Fitting a nanobody to a Herbaspirillum regulator

A methionine at the end of a helix, just before a short loop, marks this site on a helix-turn-helix transcriptional regulator from Herbaspirillum. It offers a binder both a flexible, greasy side chain and polar backbone atoms.

The target sequence is: MDSHKIAIGQRLRMIRLRMGISQNLFARALNTAPNHICQIERGRCVPGSRLLCLMREQFGIDITWLLSGHSASTSSSLLKREIAALVADYDRADANGKAFLIYTASFLAEGKEQKPGTIPTKKTGR

The starting nanobody is: QVQLVESGGGLVQVGGSLRLSCVVSGSVDGVLLGGWYRQAPGKRREMVADIVRNGVTEYAGSVKGRFTISRDNAKKTSYLQMNNVKPEDTGVYYCRLFEYGQYWGQGTQVTVSS

Predicted structure:
């Protein structure tokens, strides 16, 4: 059992399920068989270079994250807009605001998931 | 920031036709990837039709041959042509982009009357 292959397969399955796309359509978009996608997701094989290129081209999948679990510099297109907005807000904040954002994100991620739509908009007037 | 606005729903007679539209606004790259889902009362949301970058499509078995997904990437618009509708097609129809799969709009109601 290769833990590396299992981790890659789990990340691919997570990406596909987040998109809400079937293994069948996913495979057809990648010019491969649904069973091949199933085997990769189960950790029995890894995607070859041609398949990785198609994953990036057809779906914008972050190949570095898929293979390693770490995003080098660019998040996947599935999360790109939210993360870009957060990075922009972080960049504009002063040192205290940066520290607060990092601390708050870590704290909330460790606690509970909550929907952002309930966040109040109380702001200091200026 | 991406917004999805579905339209074109309404009352349609059994055997009739209806065309749903989904206009996508915000920072969206060229080619629309995604499709249409529906939810009948008391049931789970189910896939109706999907389309990927190279134009390959998939349909739910219950709608294959009757519904057609298409897109106009220049207008950032996805379409669902519903032909020969049946009572079981009644529900709220949502469009969805794969890139933004966790966001759902308010949808558009389709009601098929006999």
């Amino acid at each position: 059992m290769d833990s590396h292959k299992i981790a890659i397969g789990q990340r691919l399955r997570m990406i596909r399920l987040r998109m809400g796309i079937s293994q069948n359509l996913f495979a057809r978009a990648l010019n491969t068989a649904p069973n091949h996608i199933c085997q990769i997701e189960r950790g029995r094989c890894v995607p070859g270079s041609r398949l990785l290129c198609l994953m990036r081209e057809q779906f914008g999948i972050d190949i570095t994250w898929l293979l390693s679990g770490h995003s080098a510099s660019t998040s996947s297109s599935l999360l790109k807009r939210e993360i870009a907005a957060l990075v922009a807000d972080y960049d504009r904040a002063d040192a205290n605001g940066k520290a607060f954002l990092i601390y708050t994100a870590s704290f909330l991620a460790e606690g509970k998931e909550q929907k952002p739509g309930t966040i109040p908009t109380k702001k200091t007037g200026r | 920031q991406v917004q999805l606005v579905e339209s074109g729903g309404g009352l349609v007679q059994v055997g009739g036709s209806l065309r749903l539209s989904c206009v996508v606004s915000g920072s969206v790259d060229g080619v629309l990837l995604g499709g249409w889902y529906r939810q009948a009362p008391g049931k789970r949301r189910e896939m109706v039709a999907d389309i990927v970058r190279n134009g390959v499509t998939e349909y739910a078995g219950s709608v294959k041959g009757r519904f057609t997904i298409s897109r106009d990437n220049a207008k950032k618009t996805s379409y669902l042509q519903m032909n020969n509708v049946k009572p079981e097609d009644t529900g709220v129809y949502y469009c969805r982009l794969f890139e933004y799969g966790q966001y759902w709009g308010q949808g558009t109601q389709v009601t098929v009357s006999s």

All structures and effects here are computed from a model of the complex, and none is measured. Numbering is sequential along each chain, with no antibody scheme.

Initially, the nanobody's third binding loop, CDR3, covers target Met19 and Ile21, while CDR2 lies across target Leu25, Arg28, Ala29, Gln58 and Phe59. Each design is compared with the parent sequence, meaning the best so far.

What does Val31Ile + Gln102Met do to the nanobody?

Result: It is predicted to bind far better and becomes the parent sequence. In CDR3, Gln102 only grazes target Arg18, whereas Met102 rests against target Met19, a plausible hydrophobic match. Position 31 in CDR1 makes no lasting contact either way, but neighbouring Leu32 now meets target Phe59, and Leu33 meets target Met19 and Ile21. Either replacement could be responsible.

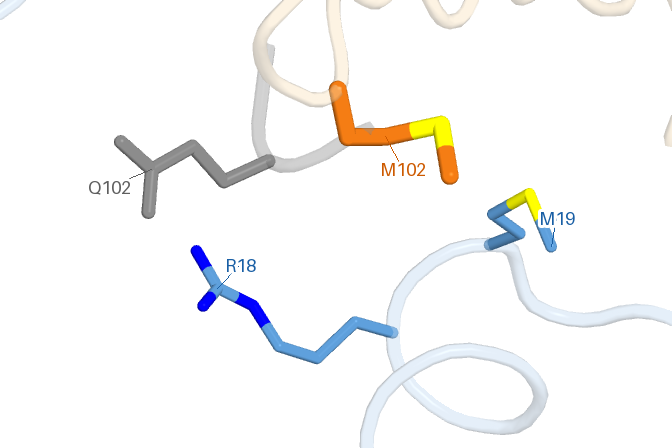
Gln102Met near target Arg18 and Met19, with the old side chain gray, the new one orange and target residues blue. Each close-up shows one of several predicted models, with close polar atoms joined by dashes; the description keeps to bonds found in a majority of the models.

How does Asn54Ile fare in CDR2?

Result: The predicted effect is negative, so Asn54 stays. The asparagine hydrogen bonds to the backbone of target Ala29 and, through its own backbone, to target Gln58. Isoleucine touches both residues but makes neither bond, suggesting that packing is a poor substitute here.

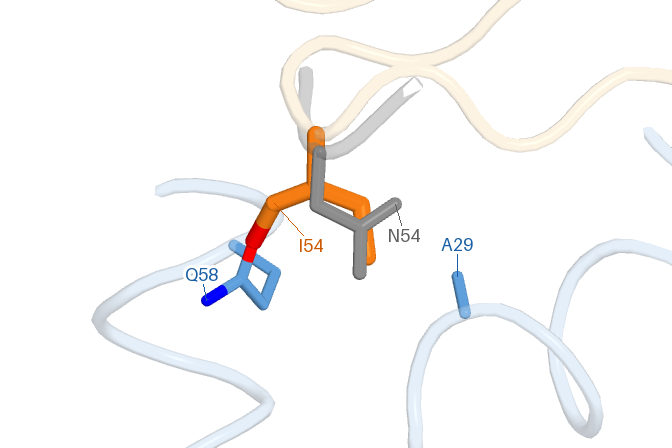
Asn54Ile beside target Ala29 and Gln58.

What about Asp50Asn + Arg53Thr + Asn54Asp + Thr57Val?

Result: This design is predicted to bind far worse, and no reliable complex emerges. In the parent sequence, Asp50 touches target Leu25, while the other three CDR2 residues bond to target Glu57, Ala29, Gln58 and Arg28. Disturbing that polar network is a likely cause.

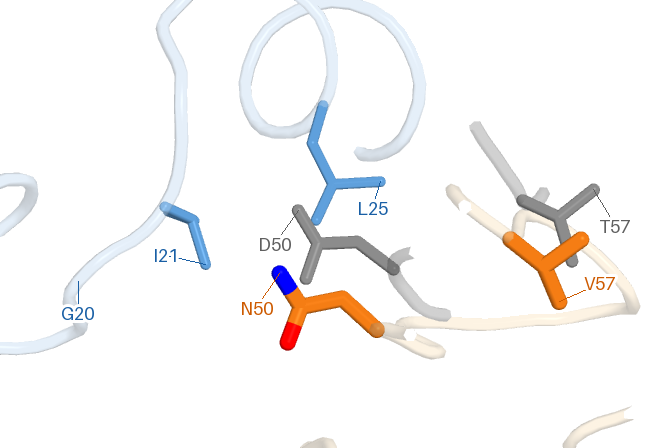
Asp50Asn + Thr57Val with target Gly20, Ile21 and Leu25.

What follows from Ser27Glu + Thr57Asp + Glu58Val + Glu99Val?

Result: The predicted effect is strongly negative, leaving the nanobody's placement uncertain. Valines cannot reproduce the hydrogen bond from binder Glu58 to target Ser22 or the salt bridge from binder Glu99 to target Arg81, although the other replacements may also matter.

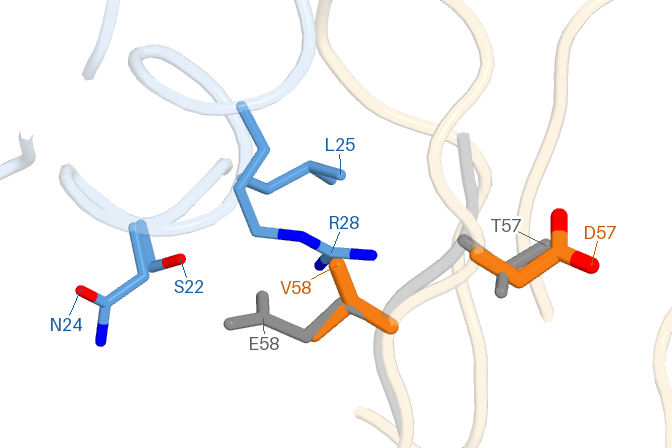
Thr57Asp + Glu58Val with target Ser22, Asn24, Leu25 and Arg28.

How does Thr57Ile + Arg96Asn compare?

Result: Predicted binding is far worse, with no dependable pose. Arg96 in CDR3 normally bonds to the backbone of target Met19 and Gly20, and asparagine is probably too short to reach. Binder Thr57 bonds to target Arg28 through its backbone, which isoleucine could in principle still do.

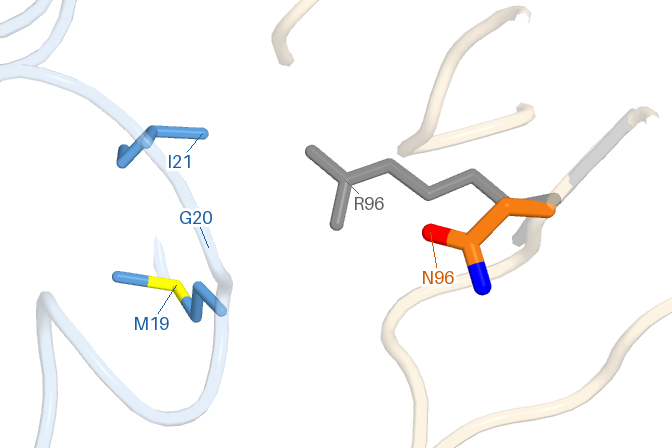
Arg96Asn by target Met19, Gly20 and Ile21.

And Arg96Lys alone?

Result: It is predicted to bind worse. Lysine keeps the positive charge and the bond to target Met19 but loses the one to Gly20, and binder Leu32 leaves target Phe59. Arginine's broad tip, with several hydrogen bond donors, seems better suited to spanning adjacent backbone carbonyls.

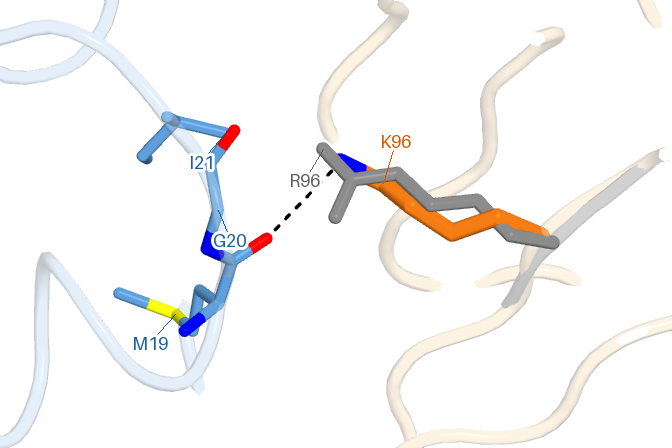
Arg96Lys by target Met19, Gly20 and Ile21.

What happens with Asn54Ser + Tyr100Val?

Result: The pair has a large negative predicted effect. Ser54 retains the backbone bond to target Gln58 but, perhaps being too short, misses Ala29. Position 100 trades faint contacts with target Ser77, Leu78 and Arg81 for one with Arg18, and binder Leu33 loses target Met19.

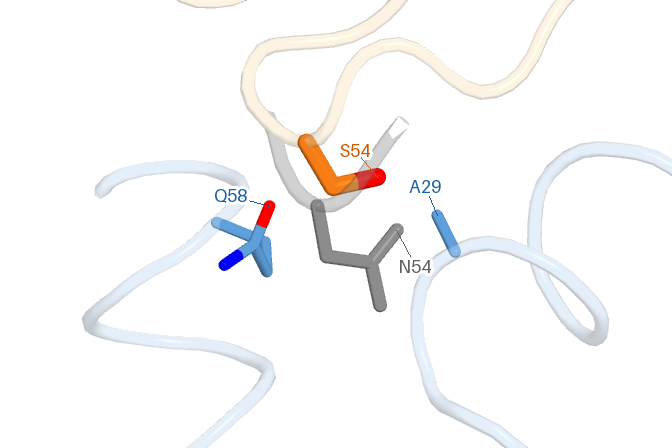
Asn54Ser beside target Ala29 and Gln58.

Where does Asp29Glu + Val52Ile + Phe98Asp + Tyr100Trp lead?

Result: It is predicted to bind far worse and cannot be placed with confidence. Binder Phe98 ordinarily lies on target Met19, and Val52 sits among target Leu25, Ala29 and Phe59. A charge beside the methionine may be costly, as may extra bulk at 52.

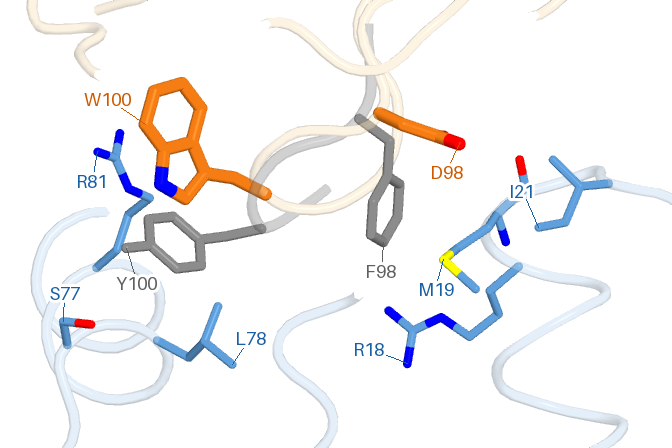
Phe98Asp + Tyr100Trp with target residues including Arg18, Met19 and Arg81.

What does Asp50Leu + Val52Phe + Arg53Ser + Val56Gln bring?

Result: The predicted effect is strongly negative, without a trustworthy structure. Binder positions 50, 52 and 56 surround target Leu25 in the parent sequence, so a large ring and a polar glutamine could spoil a close fit. The bond from binder Arg53 to the backbone of target Glu57 is also at risk.

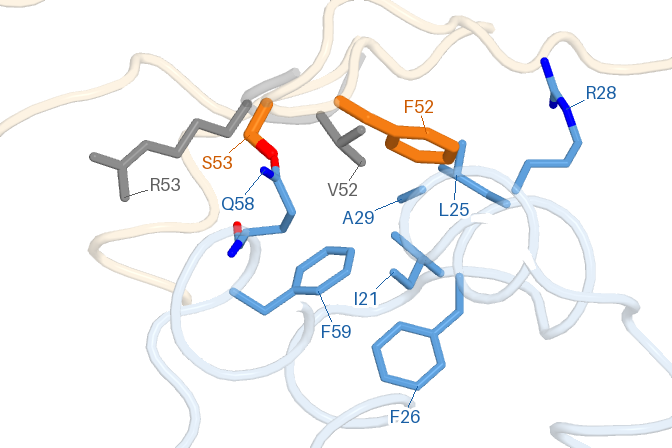
Val52Phe + Arg53Ser among target residues including Leu25, Ala29, Gln58 and Phe59.

How about Leu33Tyr + Asp50Glu?

Result: Binding is expected to be far worse, and the pose is unresolved. Leu33 in CDR1 normally touches target Met19 and Ile21, and Asp50 touches target Leu25. Both replacements are longer and end in polar groups, which may fit this hydrophobic surface poorly.

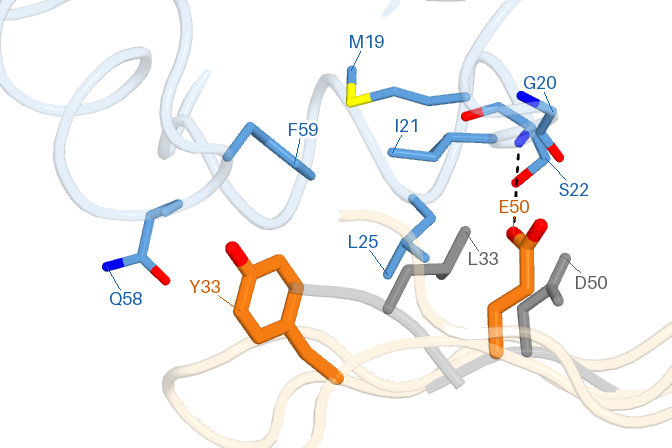
Leu33Tyr + Asp50Glu with target residues including Met19, Ile21 and Leu25.

What comes of Arg96His + Tyr100Trp?

Result: This design is predicted to bind far worse. His96 merely brushes target Met19, with both backbone bonds gone, and Trp100 finds no stable partner. The nanobody shifts, and its Leu32 and Leu33 lose their hydrophobic contacts. Like the other designs altering position 96, this points to a preference for arginine.

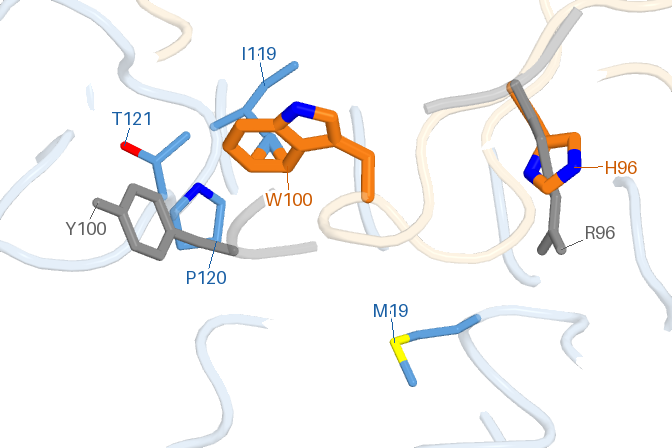
Arg96His + Tyr100Trp with target Met19, Ile119, Pro120 and Thr121.

What is the effect of Leu33Val?

Result: It is predicted to bind better and joins Val31Ile + Gln102Met in the parent sequence. Valine touches target Met19 and Ile21 just as leucine does. Meanwhile, binder Asn54 loses its bond to target Gln58, and Met102 leaves target Met19. The contacts do not explain the gain.

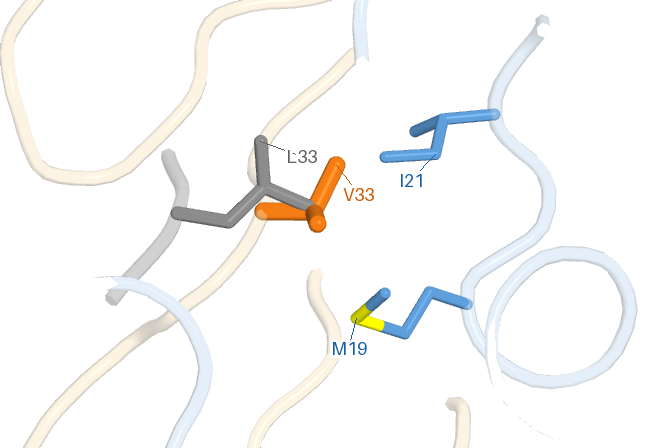
Leu33Val beside target Met19 and Ile21.

How does Gly30Asp + Leu32Ile + Val33Ile + Val52Thr perform?

Result: Predicted binding is about the same, so the parent sequence stands. Asp30 makes no consistent contact, and Ile32 stays on target Phe59. Ile33 adds target Phe59 and Thr52 adds target Ala29, while binder Asp50 loses target Leu25. Side chains of similar size appear tolerated, though opposing effects could cancel.

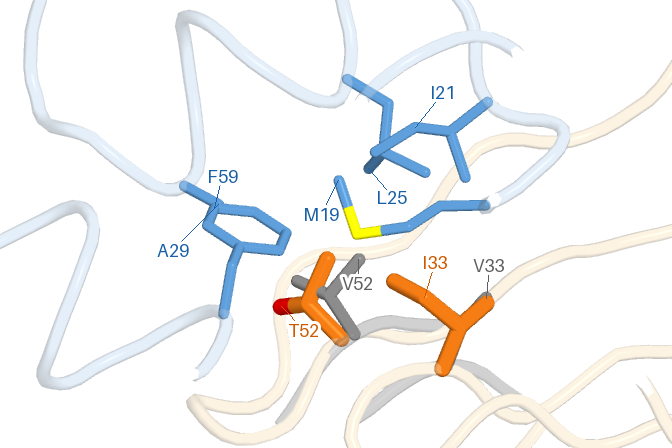
Val33Ile + Val52Thr with target Met19, Ile21, Leu25, Ala29 and Phe59.

What about Leu32Phe + Gly34Tyr + Phe98Tyr + Tyr100Asn?

Result: The predicted effect is positive, and all four replacements are carried forward. Where Leu32 touches only target Phe59, the broader Phe32 also covers Gln58 and Gly60. Tyr98 keeps the packing against target Arg18 and Met19, Asn100 keeps the parent sequence's backbone bond to Arg18, and Tyr34 has no regular target partner. Binder Val33 exchanges target Met19 for Phe59, and Asn54 regains its bond to target Gln58. The new ring at 32 is a plausible contributor, but no design isolates it.

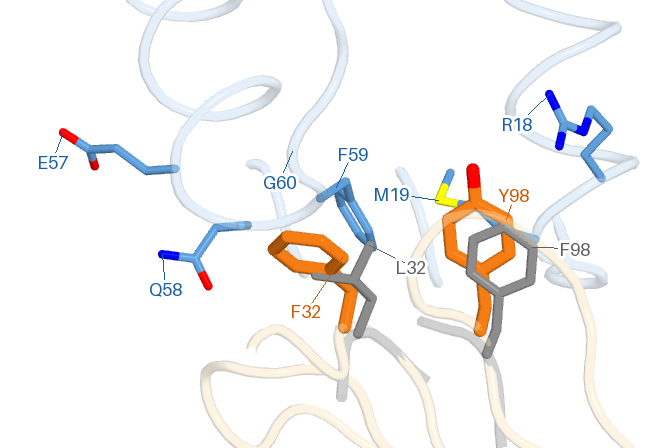
Leu32Phe + Phe98Tyr with target Arg18, Met19 and Glu57 through Gly60.

What does Thr57Ser do?

Result: The predicted effect is roughly neutral, and threonine stays. Both residues bond to target Arg28 through their backbone, which may be why removing a methyl group matters little. Binder Asp50 also slips off target Leu25.

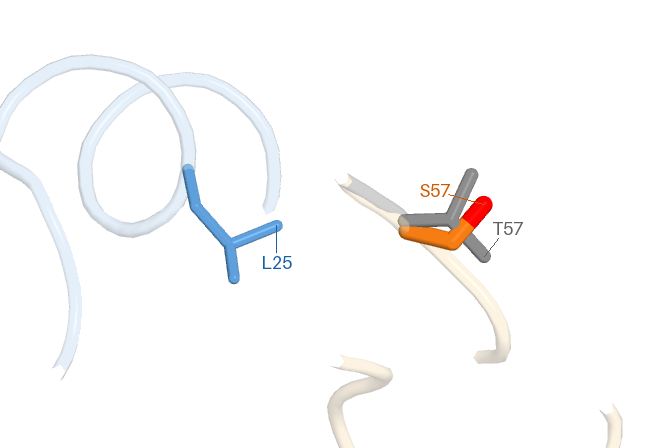
Thr57Ser with target Leu25.

How does Phe32Thr + Asp50Ile + Asn54Asp + Thr57Tyr turn out?

Result: It is predicted to bind far worse and is not kept. The nanobody shifts, Thr32 and Asp54 lose steady contact with the region around target Gln58, and binder Val56 leaves target Leu25 and Arg28. Binder Arg53 switches from target Glu57 to Ala29 and Gln58. Ile50 and Tyr57 preserve the earlier contacts, making positions 32 and 54 the likelier causes.

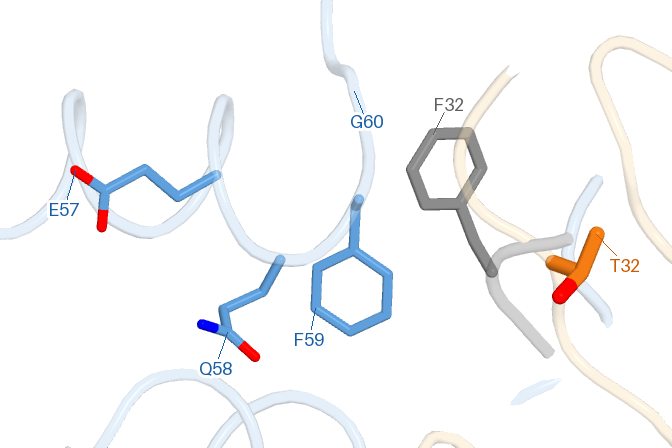
Phe32Thr beside target Glu57, Gln58, Phe59 and Gly60.

The best design overall carries Val31Ile + Leu32Phe + Leu33Val + Gly34Tyr + Phe98Tyr + Tyr100Asn + Gln102Met. It has a confidently modelled interface and is predicted to bind far better than the starting nanobody.

Its sequence is: QVQLVESGGGLVQVGGSLRLSCVVSGSVDGIFVYGWYRQAPGKRREMVADIVRNGVTEYAGSVKGRFTISRDNAKKTSYLQMNNVKPEDTGVYYCRLYENGMYWGQGTQVTVSS

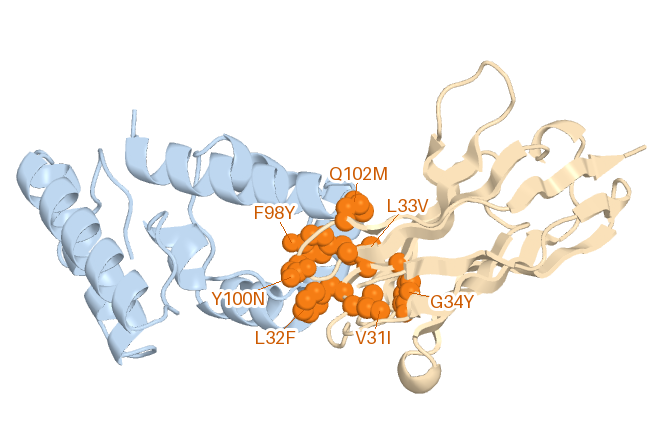
The final complex, with the target pale blue, the binder pale orange and side chains that differ from the start as orange spheres.

For this target, the predictions favor close hydrophobic packing framed by hydrogen bonds to its backbone. The clearest preferences are binder Arg96, reaching target Met19 and Gly20, and binder Asn54, reaching target Ala29 and Gln58. Binder Arg53 and Glu58 add further bonds, though neither is tested alone.

For packing, they favor an aromatic ring at binder position 32 over target Phe59, another at 98 against target Met19, and compact branched side chains at 33, 52 and 56 around target Ile21, Leu25 and Phe59. Binder position 57 accepts threonine or serine. The predictions argue against replacing Arg96 or Asn54 and, less certainly because those replacements come in groups, against large rings at 33 or 52 and a negative charge at 98.